# Mutating a minibinder against an iron-sulfur cluster assembly accessory protein

The target was an iron-sulfur cluster assembly accessory protein from Thiotrichales: MITVTPQAATQIRTASVQGNAIGLPLRIAIQQKPDGGLHYLMGFDDQQKDGDSTVETEGVTLVVDAASQPLAQGMSLDFVELEGKMEFIFINPNDPNYRAPQV

The starting binder was: SKKELKKKAEKIMDRKVKALEKEFPDVVFKGTVITRMDDGIPRYSIFIFFYKRARPGMPGRGKLYRKHANSPEEYEKVLDEIVEEVKKKLNQ

Backbone model:
């Protein structure tokens, strides 16, 4: 199951307003690269496909294509400050390059 | 027609994204344009997303740029504005 933090959901809603795309789901796609790392793509999308998984959470609608669903299990989407910049991060236990925060 | 406008808009987006990919080969890009007709007027929702891979001490991260345009002439101009914003950010 994918989760979205309140910070990320707010940014997604803001982006939909600024892009005049209110009401469209945000598609998440995950590509596994030859070196084993994962690449993430996101974009608002007006076309649903067979096998899509739809998640409604925090006031946003996400769509994950069938091929990406196994790689998205347990992933969280967050929006955080990194080196003075606000950026999306993908907290994903299936990503070999992901590092959990130290406790 | 709406189909022709949509096809042209997507072709222009693809060309701009491919140029970004050549300039920044270590960055992943996705461009999205959604074309609508609103009372006979074409409207464009314009997005460019980039993703930078994780490195030691830095998680993988992405940024979504967004604007909209209210004519085919404005579309390419606004898309170029987003491309310049993306380049500026990546060249920091």
């Amino acid at each position: 199951m994918i989760t979205v933090t309140p910070q990320a959901a707010t940014q997604i809603r803001t982006a939909s307003v600024q892009g005049n795309a209110i009401g469209l789901p945000l598609r998440i796609a995950i590509q596994q690269k030859p070196d084993g790392g994962l690449h993430y793509l996101m974009g608002f999308d007006d076309q649903q496909k067979d096998g899509d998984s739809t998640v409604e959470t925090e006031g946003v609608t996400l769509v994950v294509d069938a091929a990406s669903q196994p790689l998205a299990q347990g992933m969280s989407l967050d929006f955080v400050e990194l080196e003075g910049k606000m950026e999306f991060i993908f907290i994903n236990p299936n990503d070999p390059n992901y590092r959990a925060p130290q406790v | 027609s709406k189909k022709e406008l949509k096809k042209k808009a997507e072709k222009i987006m693809d060309r701009k994204v491919k140029a970004l990919e050549k300039e920044f080969p270590d960055v992943v890009f996705k461009g999205t344009v959604i074309t609508r007709m609103d009372d006979g007027i074409p409207r464009y929702s314009i997005f460019i997303f980039f993703y930078k891979r994780a490195r030691p001490g830095m998680p993988g991260r992405g940024k979504l740029y967004r604007k909209h345009a209210n004519s085919p002439e404005e579309y390419e101009k606004v898309l170029d504005e987003i491309v310049e914003e993306v380049k500026k950010k990546l060249n920091q």

Every structure and change in binding here was predicted by computation, not measured.

## G62E and R66Y

The first variant carried G62E and R66Y in the binder's third strand. G62 had made a backbone hydrogen bond with target F88, while R66 touched target A15 and hydrogen-bonded to Q18.

Computed binding went down sharply, so the starting design remained the current lead. No reliable pose emerged. Glutamate may have crowded the backbone pairing, but either mutation could have been responsible.

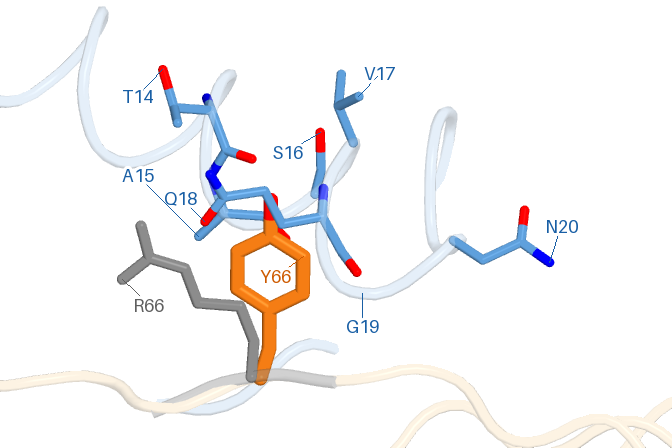
R66Y overlaid on the lead's pose, with the old side chain gray, the new one orange and target residues T14 to N20 blue. The close-ups each come from a single predicted structure, whose polar contacts are dashed; some don't hold up in repeat predictions, and the text doesn't count them.

## R61W and H68F

On the same strand, R61W replaced an arginine that lay against target L82 and formed a salt bridge with E87. H68F replaced a histidine that touched target N20 and hydrogen-bonded to the Q18 backbone.

This variant scored far below the lead and could not be placed with confidence. Lost polar contacts or added bulk at either site might explain that.

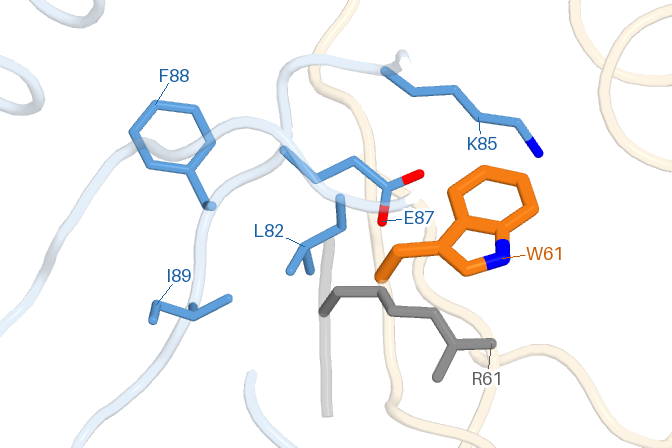
R61W overlaid on the lead's pose, near target L82, E87 and I89.

## K30I and F49A

K30I altered a first-strand contact with target L41. F49A removed a second-strand ring that rested on target L41, M42 and F90.

Predicted affinity decreased steeply, and the pose became uncertain. Stripping the ring from that hydrophobic patch was a plausible cause, though F49A was never tested alone.

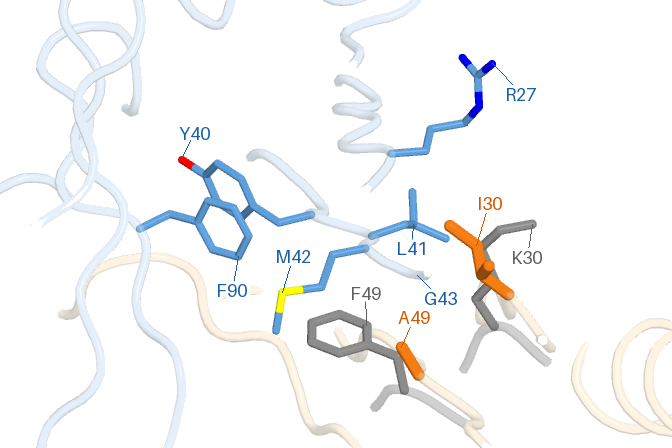
K30I and F49A beside target L41, M42 and F90.

## K63Y

K63Y replaced a third-strand lysine that hydrogen-bonded to the backbone of target M86.

It came out far behind in the prediction. The tyrosine bonded to target E87 instead, and the binder shifted, losing contacts from its I34, S45 and R61 to target F44, N20 and E87, respectively. Accommodating the ring apparently disturbed distant parts of the interface.

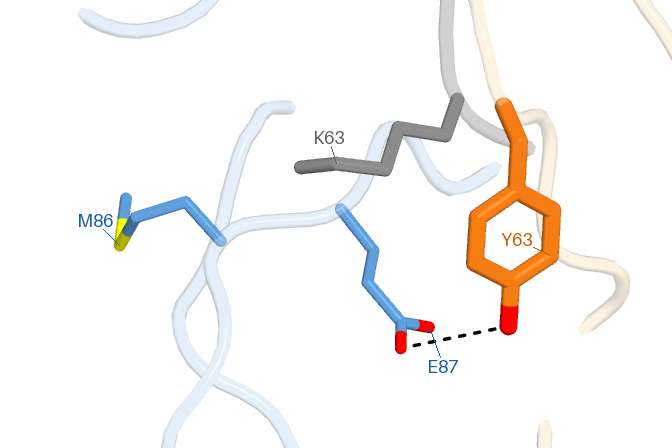
K63Y with target M86 and E87.

## K67R

K67R kept the positive charge at a third-strand position that only grazed target Q18 and G19.

Predicted binding was greatly reduced. The arginine found no stable partner, and binder M58 lost touch with target E83. These small changes did not explain so large a drop.

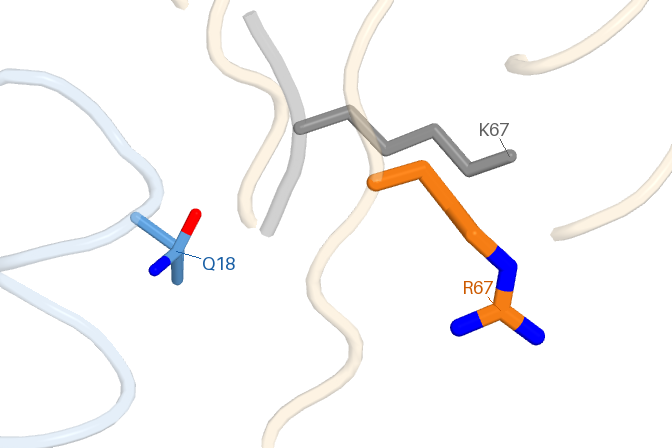
K67R near target Q18.

## G62E and K67E

G62E and K67E put acids in place of the glycine paired with target F88 and the lysine skimming target Q18 and G19.

The variant scored far below the lead, still the starting design, and gave no dependable pose. Both variants containing G62E had now behaved this way, which cast suspicion on it without isolating it.

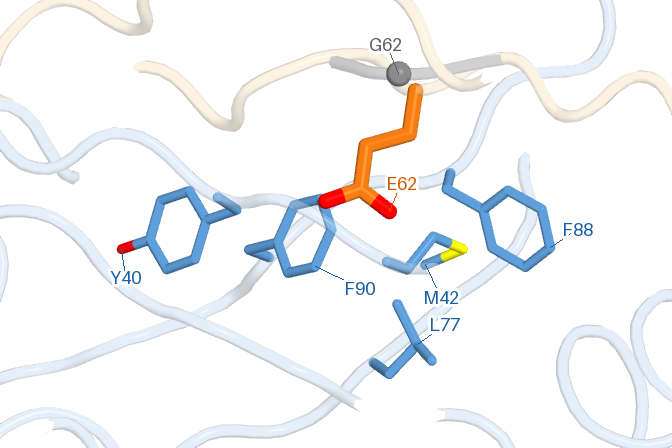
G62E overlaid on the lead's pose, among target M42, F88 and F90.

## R53P

R53P changed a binder loop arginine that formed a salt bridge with target D35 and both touched and hydrogen-bonded to target H39.

Predicted affinity increased, and this became the current lead. Proline kept only the packing against H39. Its ring restricts the backbone, so a steadier loop may have outweighed the lost polar bonds.

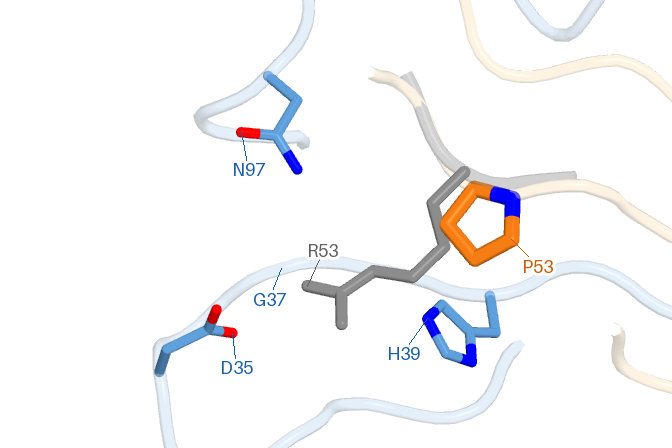
R53P near target D35 and H39.

## Y51F and R66A

Y51F removed the hydroxyl from a second-strand ring lying against target H39, Y40 and F90. R66A shortened a side chain that touched target A15, Q18 and G19 and hydrogen-bonded to Q18.

The pair came out ahead in the prediction and was carried forward. F51 kept the ring's contacts, and A66 still reached A15 and Q18. Binder L64 gained target A15 and M42, and binder H68 gained G19, while binder I34 and P59 lost target L24 and L82, respectively. A smaller residue may have let the strand settle against the target's helix, but neither mutation could be credited alone.

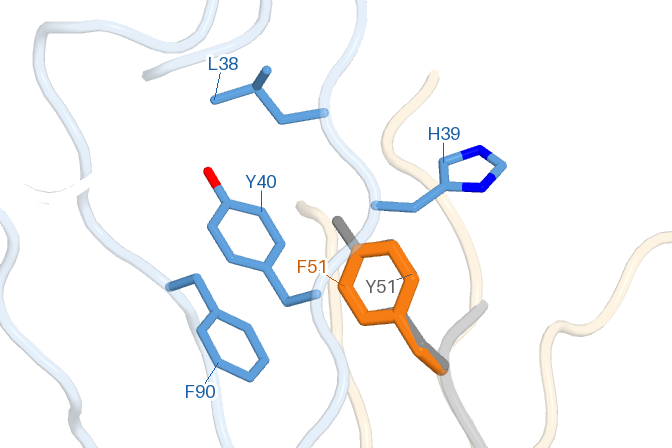
Y51F among target H39, Y40 and F90.

## P59R and K89D

P59R replaced a loop proline that scarcely reached target L82. K89D reversed a charge in the binder's second helix, where lysine had leaned on target K85 and E87.

Computed binding went up, and both joined the current lead. R59 lay against target I89 and hydrogen-bonded to the R99 backbone, while the backbone of D89 bonded to target K85. Binder R61 gained salt bridges with target E83 and E87, and binder I34 reached target D46. Arginine's reach, an acid near K85, or both may have helped.

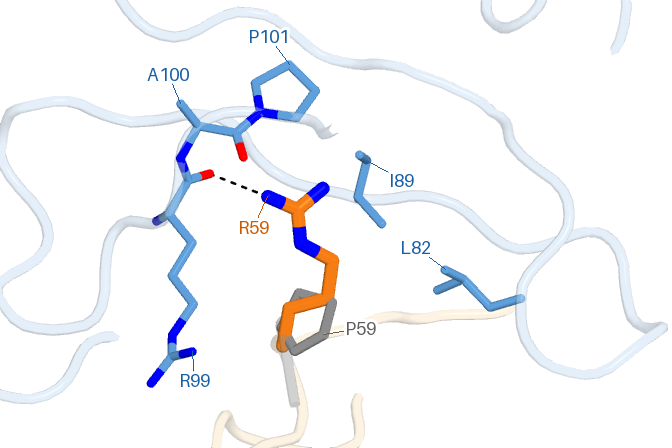
P59R with target L82, I89 and R99.

## V28S and G62A

V28S replaced a first-strand valine resting on target H39 and L41, and G62A added a methyl group at the backbone pairing with target F88.

Predicted binding was reduced. S28 hydrogen-bonded to H39 but lost L41. A62 kept the pairing and touched F88, while binder R59 and R61 lost target I89 and L82, respectively. The methyl may have displaced its neighbours, though this pair alone could not show that.

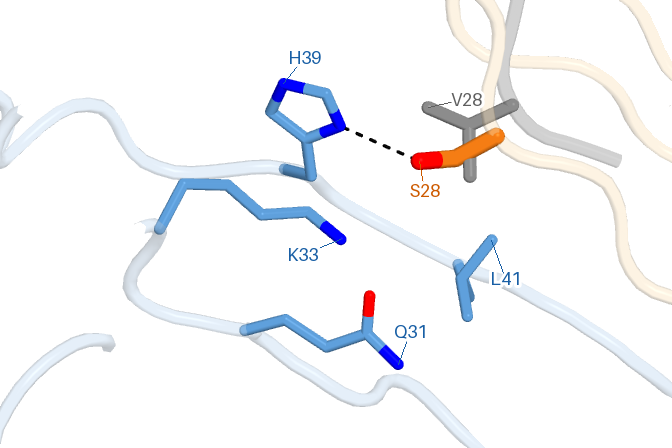
V28S beside target H39 and L41.

## F51H

F51H put a polar ring where phenylalanine had met target H39, Y40 and F90.

Predicted binding was essentially unchanged, so F51 stayed. Histidine lost F90 but hydrogen-bonded to the Y40 backbone, and the nearby binder loop rearranged its contacts. Gains and losses seemingly cancelled.

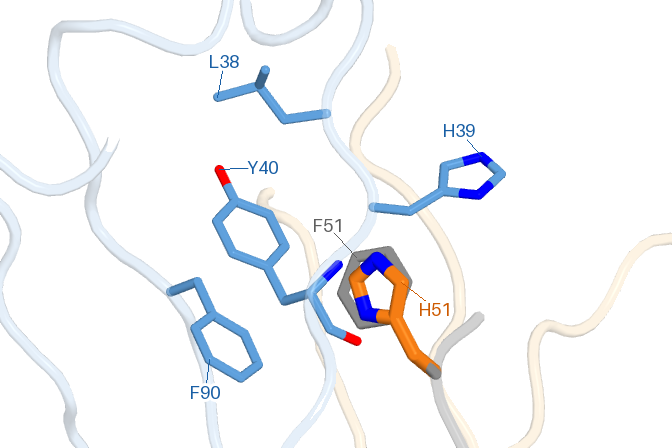
F51H with target H39, Y40 and F90.

## A66P and K67D

A66P changed the alanine against target A15 and Q18, and K67D reversed the charge at the fringe of target Q18 and G19.

The variant scored about level with the lead and was not kept. Both positions held their contacts, although binder L64 lost target A15. Proline was perhaps compact enough to stand in for alanine.

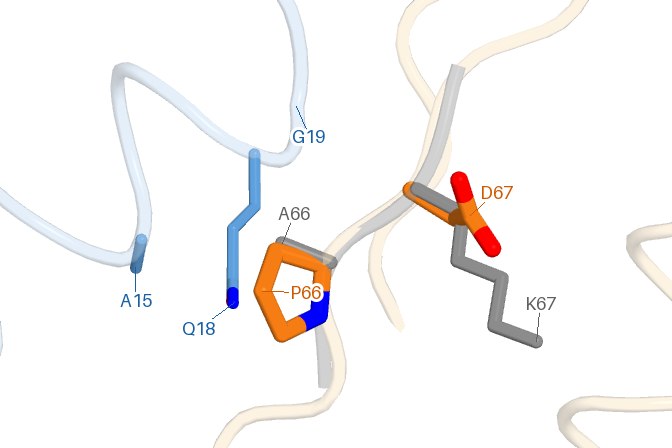
A66P and K67D along target A15, Q18 and G19.

## V28S

V28S, now alone, again removed the valine against target H39 and L41.

Predicted affinity held about steady, and V28 stayed. Serine touched and hydrogen-bonded to H39, possibly offsetting the loss of L41. This pointed to G62A, alone or in combination, as the source of the earlier decline.

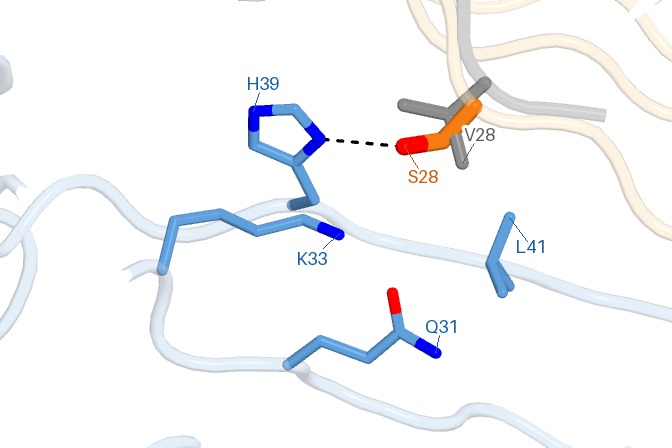
V28S near target Q31, K33, H39 and L41.

## R61V and K67N

R61V removed an arginine that touched target L82 and formed salt bridges with E83 and E87. K67N neutralized the lysine brushing target Q18 and G19.

Computed binding hardly moved, and the lead stood. V61 touched only E87, and N67 remained peripheral. The salt bridges appeared dispensable, as surface ion pairs often are.

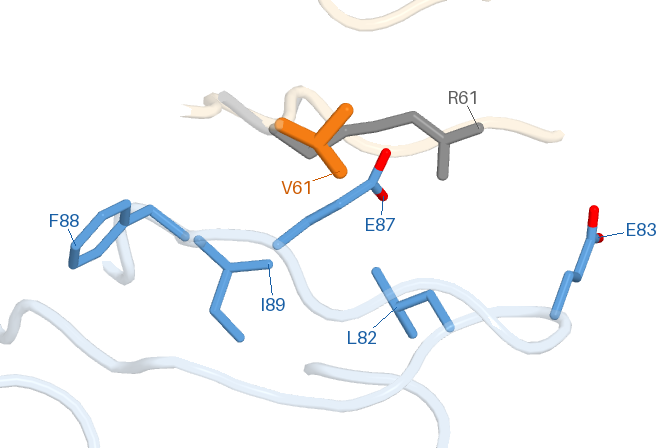
R61V beside target L82, E83 and E87.

## K67H

K67H placed a ring where lysine had made glancing contact with target Q18 and G19.

It came out roughly even in the prediction, so K67 stayed. Histidine was just as marginal a contact, suggesting that this position contributed little directly and leaving the arginine result unexplained.

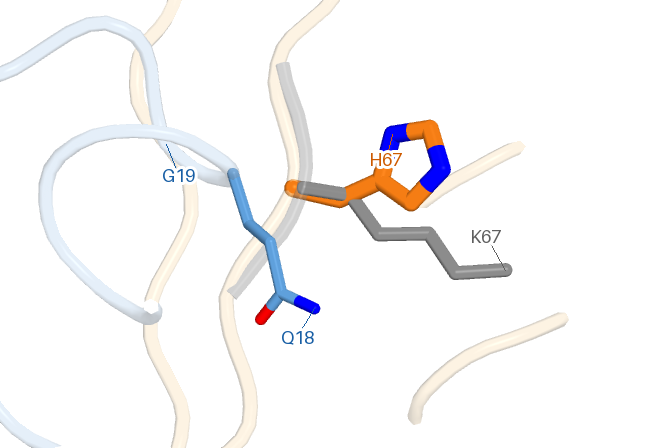
K67H near target Q18 and G19.

## F50Y and A54N

F50Y added a hydroxyl to a second-strand ring that just reached target E87. A54N enlarged a loop alanine touching target N97.

Predicted binding was about the same, and neither was kept. Y50 hydrogen-bonded to E87, and N54 to target D95 while still touching N97. Binder R61 lost its E87 salt bridge and binder I34 lost target D46, which may have offset the new bonds.

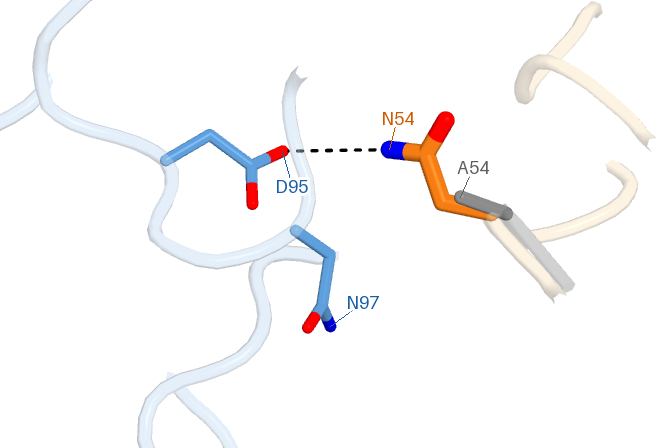
A54N with target D95 and N97.

## Y51F, R53P, P59R, R66A and K89D together

The best design carried these five mutations and came out far ahead of the start in the prediction: SKKELKKKAEKIMDRKVKALEKEFPDVVFKGTVITRMDDGIPRYSIFIFFFKPARPGMRGRGKLYAKHANSPEEYEKVLDEIVEEVKKDLNQ

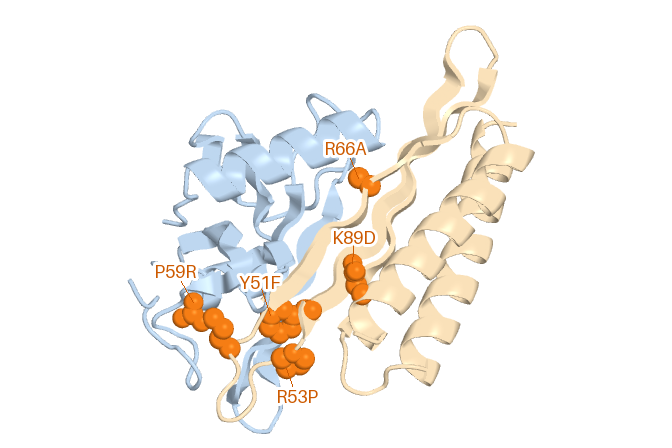
The final complex, with the target pale blue, the binder pale orange and the mutated side chains as orange spheres.

For this target, the predictions favored an aromatic core, with binder F47, F49 and F51 covering target F44, L41, M42, Y40 and F90, although histidine was tolerated at 51. They favored glycine at binder 62 for backbone pairing with target F88. Polar binder residues R36, S45 and H68 held the backbone of target Q18 to N20, though none was varied alone.

Around that core, they favored proline at binder 53 and, as pairs, F51 with a compact residue at 66 and arginine at 59 with aspartate at 89. Binder 28 accepted serine, and 61 accepted valine. The changes to avoid were K63Y, K67R and probably any side chain at 62, along with the pairs K30I with F49A and R61W with H68F. Extra hydrogen bonds alone were no guarantee of better predicted binding.